# Mutating a nanobody against the S4 domain of a tyrosine–tRNA ligase

The target is the S4 RNA-binding domain of tyrosine–tRNA ligase from Lactobacillus acidophilus: KNIVDFLVDTKIEPSKRQAREDVKNGAIYVNGDREQSVDFEVDPSSAFDGKYVIIRKGKRKYTLVTI

The starting binder is a nanobody: DVQLVESGGGLVQAGGSLRLSCAASGFTFSDDIMYWGRQAPGKGREWVSGIIPVFGLKAYASSVKGRFTISRDNAKNTLYLQMNNLKPEDTALYYCVKAKYRYVNPNTLEFTDDYWGQGTQVTVSS

Computed backbone of the complex, before any changes:
């Protein structure tokens, strides 16, 4: 699943517009890595144990999603 | 009162190893999300590794995966970070964090830092 769709579907972001902006601006970290490509794919290969994804938005807000 | 006291930092040559400890008190250690973060001079805080007991998960940032191992000893209320094959870019103040968290739904939880220790310095020379 595309990172923008993932962020909206999980309600980490309120809209695709905001999600794209936050990714491009470097506010989004996937499993500890800053991700600035709006084309990034969230799938089992990028997940802990094939099913856990930890998203940080900004400095302090973490969301753990089971995929 | 929640207290987190880190120890085990120091100066080490590249390729070396250190084991960090975080002695915890004042909360139910076995159930809580805990993680290690680090901060290099002039840089923002970086998440390093975490333990999420409800999912049996030990998670690692890609920059440390395969080199660092998080663990805990519930009888001693102590969180550990074994750091092997250290690199100069691992130089930072390392701190442990107790997180507060809530479920948003069965597949999703949100967490943020609640308490953190003062940190222990790790310096890796080339």
């Amino acid at each position: 699943k595309n990172i923008v769709d993932f962020l909206v579907d999980t309600k980490i972001e309120p809209s695709k517009r905001q999600a794209r902006e936050d990714v491009k601006n470097g506010a989004i970290y996937v499993n500890g890595d800053r991700e600035q490509s709006v084309d990034f794919e969230v799938d089992p290969s990028s997940a802990f144990d094939g099913k856990y994804v930890i998203i940080r938005k900004g400095k302090r807000k973490y969301t753990l999603v089971t995929i | 009162d929640v207290q987190l006291v880190e120890s085990g930092g120091g100066l080490v040559q590249a390729g070396g190893s250190l084991r960090l400890s975080c002695a915890a008190s004042g909360f139910t250690f076995s159930d809580d999300i805990m993680y290690w973060g680090r901060q290099a001079p002039g840089k923002g805080r970086e998440w390093v590794s975490g333990i999420i007991p409800v999912f049996g998960l030990k998670a690692y940032a890609s920059s440390v995966k395969g080199r660092f191992t998080i663990s805990r000893d519930n009888a001693k209320n102590t969180l550990y970070l074994q750091m092997n094959n250290l690199k100069p870019e691992d130089t930072a103040l390392y701190y442990c964090v107790k997180a507060k968290y809530r479920y948003v739904n069965p597949n999703t939880l949100e967490f943020t830092d609640d308490y953190w220790g003062q940190g222990t310095q790790v310096t890796v020379s080339s």

Everything said here about structure and binding comes from computation rather than measurement. Residues are numbered sequentially along each chain, not by an antibody scheme.

The site centers on the target's strand from Lys61 to Thr66. The binder's CDR3 loop pairs with it, with backbone hydrogen bonds from Asn107, Leu109 and Phe111 to target Thr66, Leu64 and Tyr62, respectively. CDR2 covers target Phe48, Tyr52 and Leu64, while binder Trp47, in the framework, rests on target Phe48, Ile54 and Tyr62.

Each mutant is made from, and compared with, the best binder so far, called the baseline.

## 1. Position 111

Changing phenylalanine 111 to tryptophan in CDR3 leaves predicted binding about the same. The larger ring keeps its contacts with target Ile54 and Tyr62 and also reaches Leu64. Binder Tyr35 gains a hydrogen bond to target Tyr62 and binder Trp116 meets target Arg60, but that arginine loses its hydrogen bond with binder Thr112 and its salt bridge with Asp113. Gains and losses may cancel, and the baseline keeps phenylalanine.

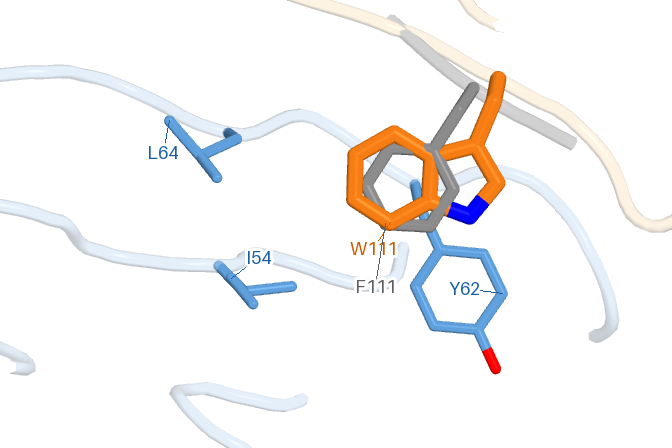
Phenylalanine 111 to tryptophan, with the old side chain in gray, the new one in orange, and target Ile54, Tyr62 and Leu64 in blue. The close-ups each come from a single predicted structure, whose polar contacts are dashed; the text goes by what most predictions agree on, which may be fewer bonds.

## 2. Positions 59, 111 and 112

With alanine 59 to threonine, phenylalanine 111 to asparagine and threonine 112 to glutamine, the mutant is predicted to bind far worse. No reliable complex emerges. Replacing the ring that covered target Ile54 and Tyr62 with a small polar group is a plausible cause, although the other mutations also alter interface residues.

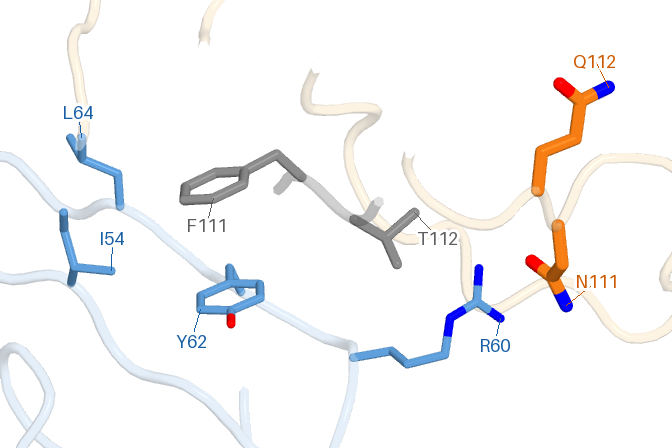
Phenylalanine 111 to asparagine and threonine 112 to glutamine, laid onto the baseline pose near target Ile54, Arg60, Tyr62 and Leu64.

## 3. Position 112

Mutating threonine 112 to tyrosine gives a design predicted to bind worse. The threonine hydrogen-bonds to the backbone of target Arg60, whereas the tyrosine only grazes that residue, and binder Asp113 loses its backbone hydrogen bond to it as well. A short side chain probably places its hydroxyl better here, and threonine stays.

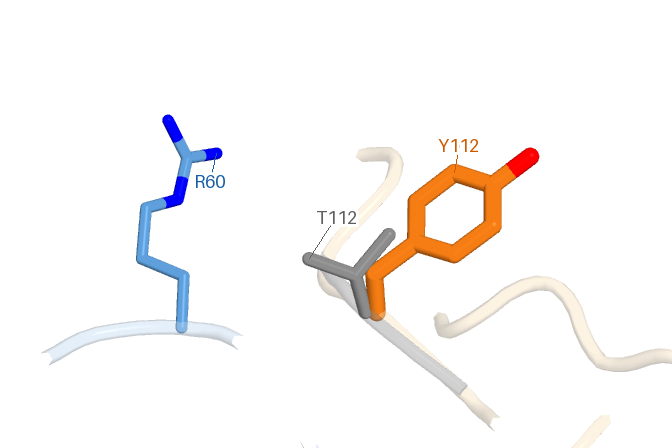
Threonine 112 to tyrosine, beside target Arg60.

## 4. Positions 110 and 111

The mutant combining glutamate 110 to proline with phenylalanine 111 to tyrosine is predicted to bind far worse. Its placement on the target is uncertain. Glu110 made little contact, but it lies within the paired stretch of CDR3, which proline could distort. The hydroxyl added at 111 might also sit poorly against hydrophobic surface.

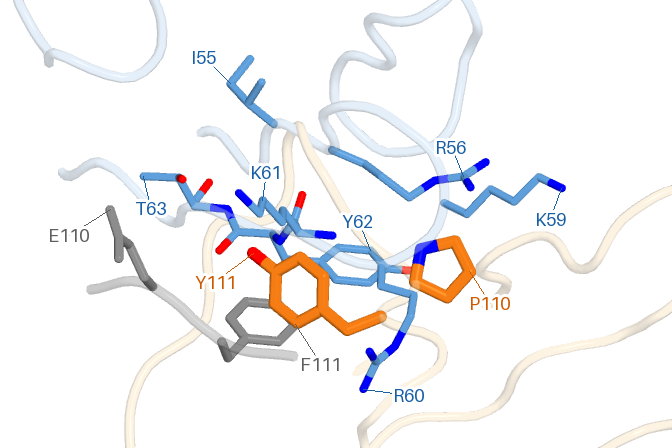
Glutamate 110 to proline and phenylalanine 111 to tyrosine, laid onto the baseline pose near target Arg60, Lys61, Tyr62 and Thr63.

## 5. Position 107

After the mutation of asparagine 107 to lysine, the nanobody is predicted to bind better. Backbone pairing with target Thr66 persists, and the lysine adds further hydrogen bonding and packs against that residue. No salt bridge appears, so the benefit may owe more to its long hydrocarbon stem than to its charge. This mutant becomes the baseline.

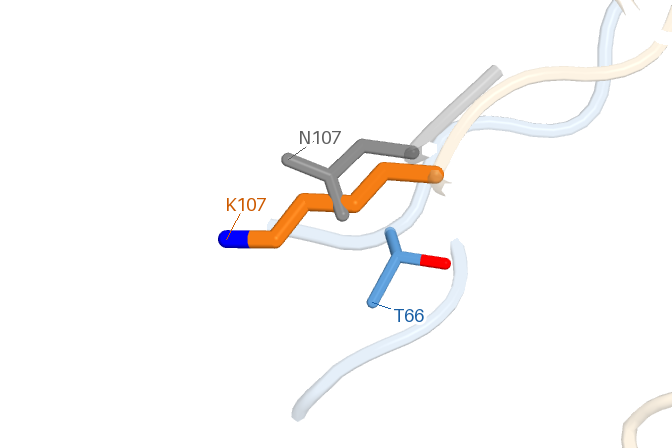
Asparagine 107 to lysine, beside target Thr66.

## 6. Position 103

Changing tyrosine 103 to leucine in CDR3 yields a mutant predicted to bind worse. Neither side chain touches the target consistently, yet binder Thr112 loses its hydrogen bond to target Arg60. The tyrosine may help shape the loop, though the contacts cannot establish this. The baseline retains it.

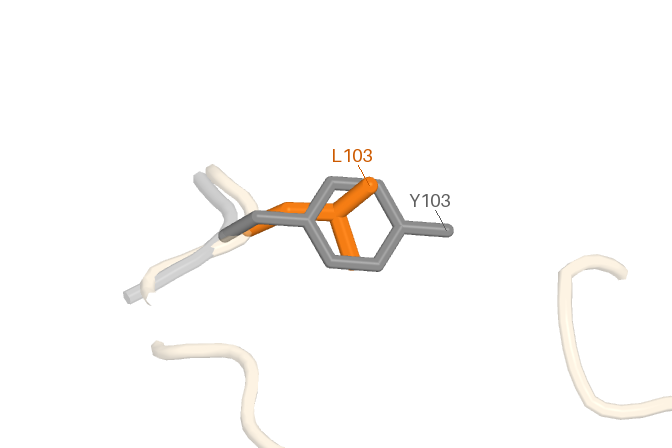
Tyrosine 103 to leucine, with no target residue close enough to draw.

## 7. Positions 35 and 108

Together, tyrosine 35 to tryptophan and threonine 108 to isoleucine give a design predicted to bind better. In CDR1, Trp35 lies against target Tyr62 as the tyrosine did. In CDR3, where threonine only brushed the strand, Ile108 packs on target Thr10 and Val65. Binder Lys107 gives up its added hydrogen bond, and Leu109 its packing on target Leu64. The new hydrophobic contact is an appealing explanation, but either mutation could be responsible. Both enter the baseline.

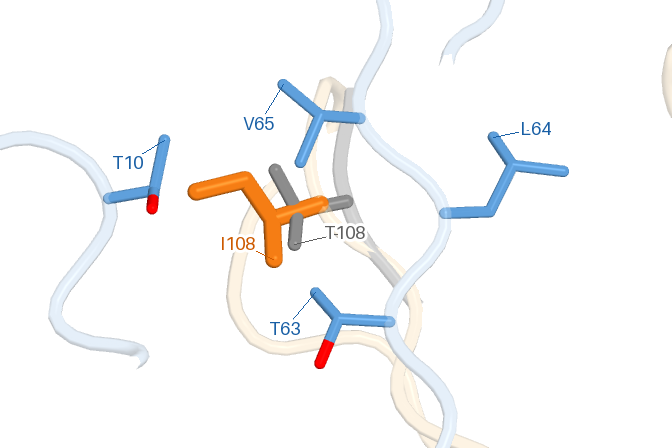
Threonine 108 to isoleucine, with target Thr10, Thr63, Leu64 and Val65.

## 8. Positions 107 and 108

A mutant with lysine 107 to asparagine and isoleucine 108 to alanine is predicted to bind far worse. Backbone pairing with target Thr66 survives, but the shorter side chains lose the packing on target Thr66, Thr10 and Val65. A new salt bridge from binder Glu110 to target Lys61 evidently does not compensate, suggesting that side-chain packing matters at this end of the strand.

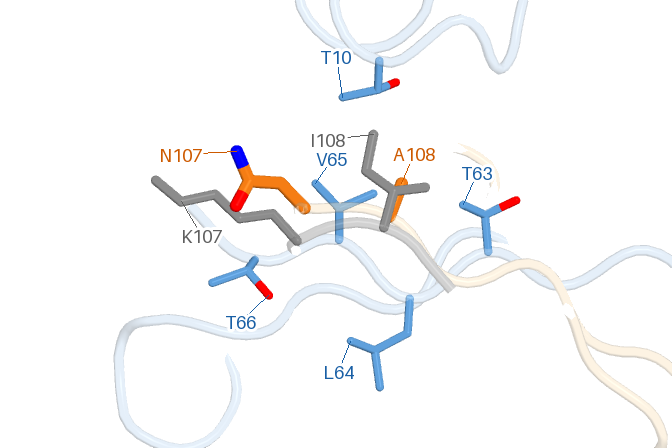
Lysine 107 to asparagine and isoleucine 108 to alanine, with target Thr10, Val65 and Thr66.

## 9. Positions 55, 107 and 111

Phenylalanine 55 to valine, lysine 107 to serine and phenylalanine 111 to glutamine produce a mutant predicted to bind far worse. It has no dependable pose. All three side chains shrink, plausibly uncovering target Tyr52 and Leu64 under CDR2, and Thr66 and Tyr62 under CDR3. The blame cannot be divided among them.

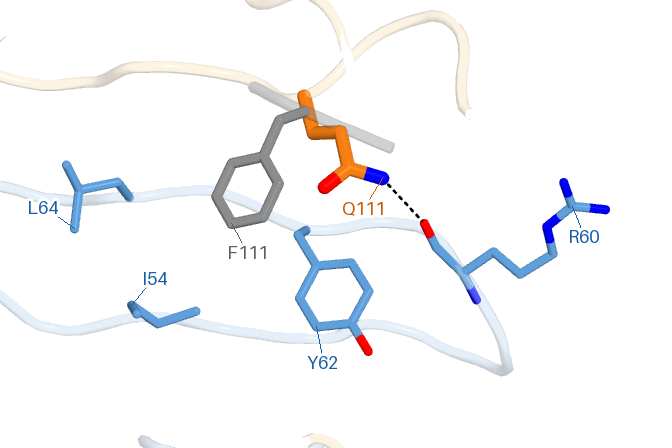
Phenylalanine 111 to glutamine, near target Ile54, Arg60, Tyr62 and Leu64.

## 10. Positions 52, 107 and 111

Here isoleucine 52 to tryptophan, lysine 107 to histidine and phenylalanine 111 to tryptophan come together, and the mutant is predicted to bind far worse. No convincing complex forms. Trp111 alone was tolerated in the starting design, which casts suspicion on the others or on the combination. Binder Ile52 already touches target Leu64, so tryptophans at both 52 and 111 might crowd it.

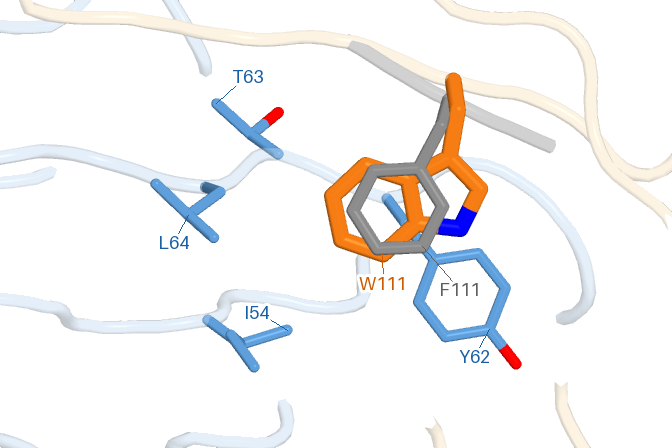
Phenylalanine 111 to tryptophan, near target Ile54, Tyr62, Thr63 and Leu64.

## 11. Positions 59 and 111

With alanine 59 to leucine and phenylalanine 111 to glutamate, the design is predicted to bind far worse. The pose is again unresolved. Leucine adds bulk where a methyl group met target Phe48, while glutamate puts a charge where a ring covered target Tyr62. Burying an unpaired charge is generally costly, but either change could contribute.

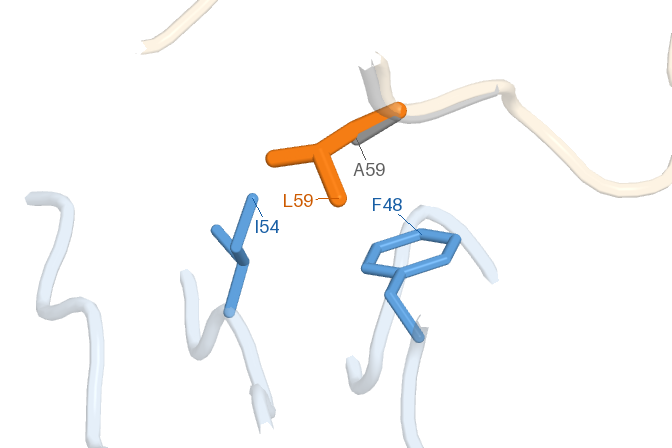
Alanine 59 to leucine, laid onto the baseline pose near target Phe48 and Ile54.

## 12. Positions 29, 32 and 55

The mutant carrying phenylalanine 29 to isoleucine, aspartate 32 to glutamate and phenylalanine 55 to glutamate is predicted to bind better. The first two positions, in CDR1, have no lasting target contact before or after. In CDR2, Glu55 trades packing on target Tyr52 and Leu64 for a salt bridge to Lys51 and a hydrogen bond to Tyr52.

Binder Val54 now packs on target Tyr52 and binder Leu109 returns to target Leu64, although Ile108 leaves target Val65. Pairing an acid with a lysine is the likeliest source of the gain, but it is not tested alone. All three mutations join the baseline.

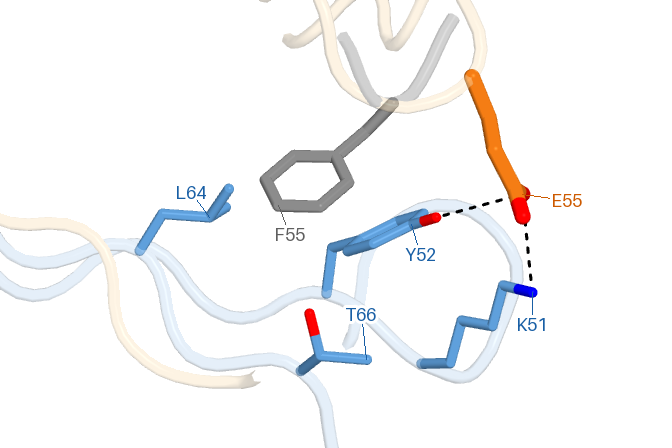
Phenylalanine 55 to glutamate, with target Lys51, Tyr52, Leu64 and Thr66.

## 13. Positions 59, 108 and 113

Combining alanine 59 to glycine, isoleucine 108 to leucine and aspartate 113 to glycine gives a mutant predicted to bind far worse. It cannot be placed with confidence. The glycines remove the methyl group facing target Phe48 and the acid paired with target Arg60, and may loosen the backbone. Leucine's own effect near target Thr10 remains unknown.

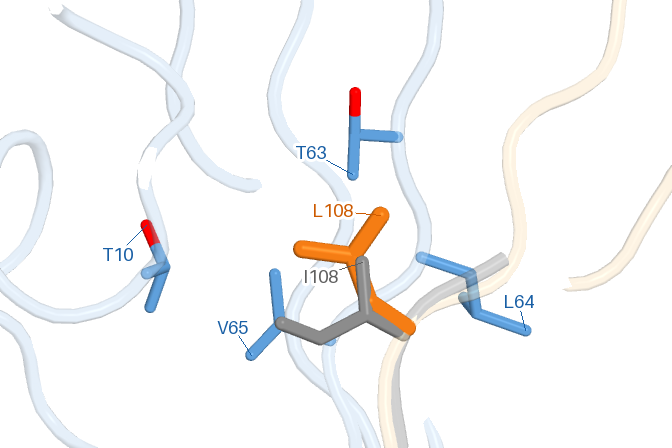
Isoleucine 108 to leucine, near target Thr10, Thr63, Leu64 and Val65.

## 14. Positions 107 and 111

Given lysine 107 to phenylalanine and phenylalanine 111 to glycine, the nanobody is predicted to bind far worse. No trustworthy pose is found. Glycine offers no side chain to target Tyr62 and may weaken the strand pairing, while the fit of a ring beside target Thr66 cannot be judged separately.

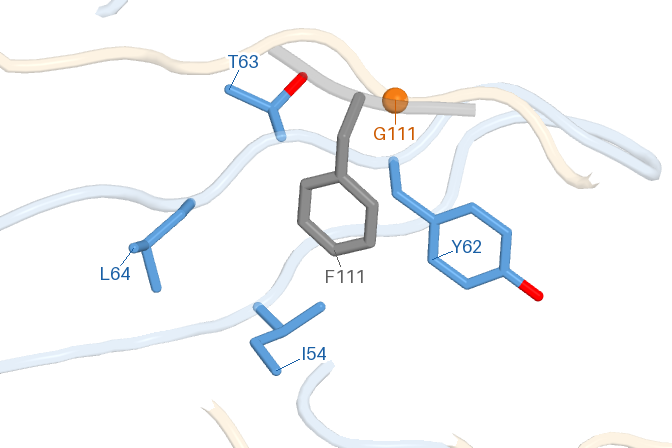
Phenylalanine 111 to glycine, near target Ile54, Tyr62, Thr63 and Leu64.

## 15. Positions 54 and 58

Two CDR2 mutations, valine 54 to glycine and lysine 58 to glutamate, leave the design predicted to bind worse. Glycine loses the packing on target Tyr52, and Glu58 only skims target Phe48 and Tyr52. Binder Ile52 slips off target Leu64, and Glu55 loses both polar partners, suggesting that the loop has shifted. The baseline is unchanged.

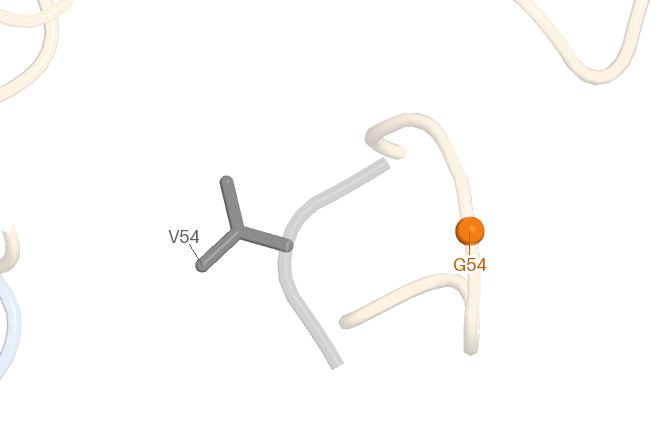
Valine 54 to glycine, with the old binder laid onto the new pose and no target residue close enough to draw.

## 16. Positions 107 and 112

This mutant, with lysine 107 to glutamate and threonine 112 to proline, is predicted to bind far worse. Its docking is too uncertain to yield contacts. Proline lacks the hydroxyl that could bond to target Arg60 and constrains the backbone, while glutamate shortens the side chain and reverses the charge beside target Thr66. Either could unsettle CDR3.

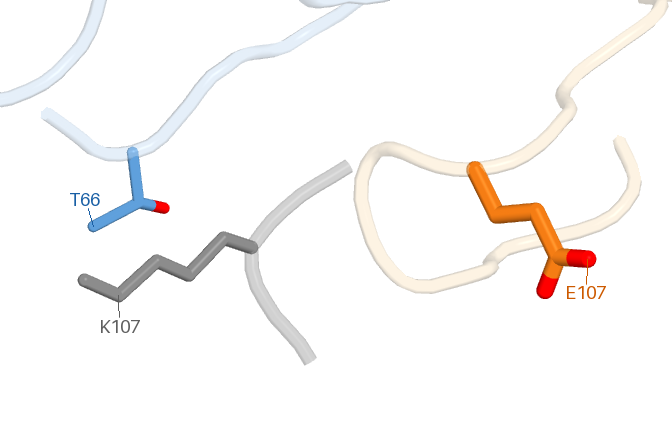
Lysine 107 to glutamate, laid onto the baseline pose beside target Thr66.

## 17. Positions 55 and 59

With glutamate 55 to tryptophan and alanine 59 to leucine, the mutant is predicted to bind far worse. Trp55 packs on target Tyr52 and Leu64, binder Leu59 reaches target Ile54 as well as Phe48, and binder Ile108 regains target Val65. However, the glutamate's polar bonds vanish and binder Val54 leaves target Tyr52. Extra hydrophobic contact seems a poor exchange here, perhaps because the bulk displaces CDR2.

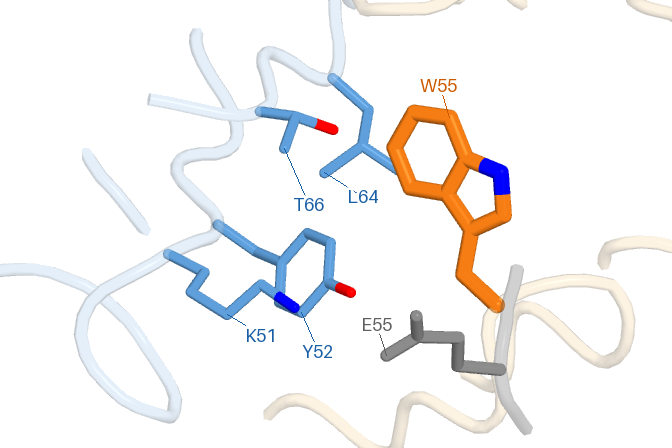
Glutamate 55 to tryptophan, with target Lys51, Tyr52, Leu64 and Thr66.

## 18. Positions 108, 109 and 112

Isoleucine 108 to histidine, leucine 109 to valine and threonine 112 to tyrosine make a mutant predicted to bind far worse. His108 touches target Val65 instead of Thr10, and Val109 keeps its backbone bond to target Leu64 but loses the packing. Tyr112, already unfavorable alone, lies against target Arg60 and Lys61 without threonine's hydrogen bond. The framework gains contacts while CDR2 loses its salt bridge to target Lys51, hinting that the whole binder tilts.

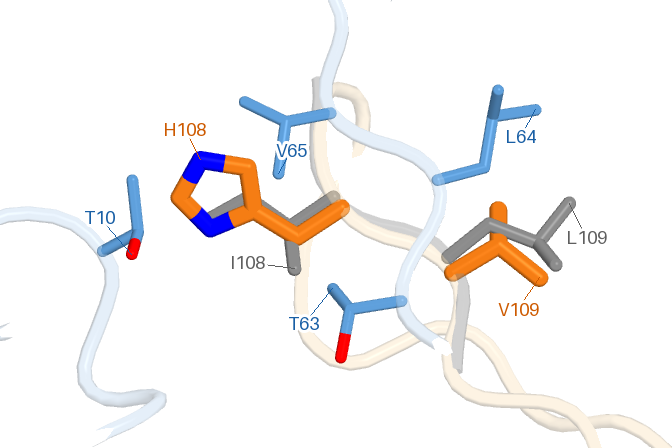
Isoleucine 108 to histidine and leucine 109 to valine, with target Thr10, Thr63, Leu64 and Val65.

## 19. Positions 52, 57 and 107

The mutant with isoleucine 52 to valine, leucine 57 to valine and lysine 107 to valine is predicted to bind far worse. Binder Val57 and Val107 preserve the contacts with target Tyr52 and Thr66, but binder Val52 scarcely reaches target Leu64. Binder Val54 loses its packing and Glu55 its polar bonds, so the shorter side chains may leave CDR2 poorly seated.

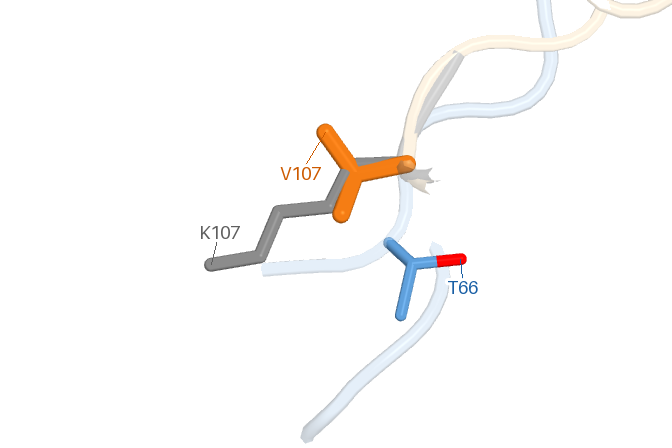
Lysine 107 to valine, beside target Thr66.

## The resulting design

Mutant 12 is the best overall and is predicted to bind far better than the start, with a confidently modelled interface. It carries Ile29, Glu32, Trp35, Glu55, Lys107 and Ile108.

Its sequence is: DVQLVESGGGLVQAGGSLRLSCAASGFTISDEIMWWGRQAPGKGREWVSGIIPVEGLKAYASSVKGRFTISRDNAKNTLYLQMNNLKPEDTALYYCVKAKYRYVNPKILEFTDDYWGQGTQVTVSS

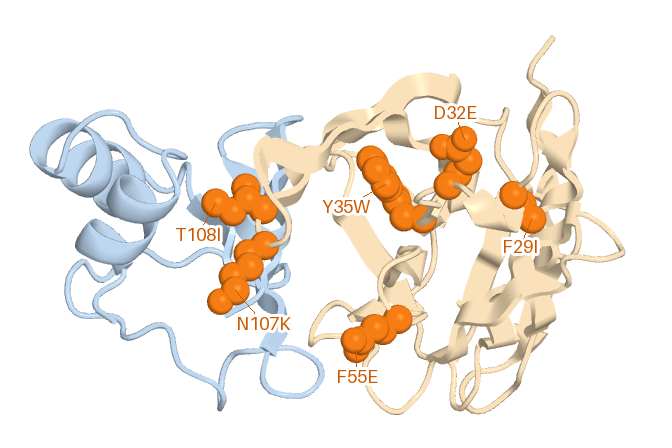
The final complex, with the target in pale blue, the binder in pale orange and the side chains that differ from the start as orange spheres.

## What this target wants

The predictions favor a CDR3 that pairs backbone to backbone with target Tyr62, Leu64 and Thr66 and adds side-chain packing. That means lysine at binder position 107, isoleucine at 108 against target Thr10, leucine at 109, and phenylalanine or possibly tryptophan at 111. Binder Trp35 and Trp47 help cover target Tyr62, while Thr112 and Asp113 hold target Arg60.

In CDR2, they favor aliphatic residues at 52, 54 and 57 over target Leu64 and Tyr52, alanine at 59 against target Phe48, and glutamate at 55 facing target Lys51.

They disfavor tyrosine at 112 and leucine at 103, each tested alone. Evidence from combined mutations, which is less certain, also argues against proline in the paired stretch or at 112, small or polar residues at 111, glycine in contact positions, and bulk or trimming that disturbs CDR2.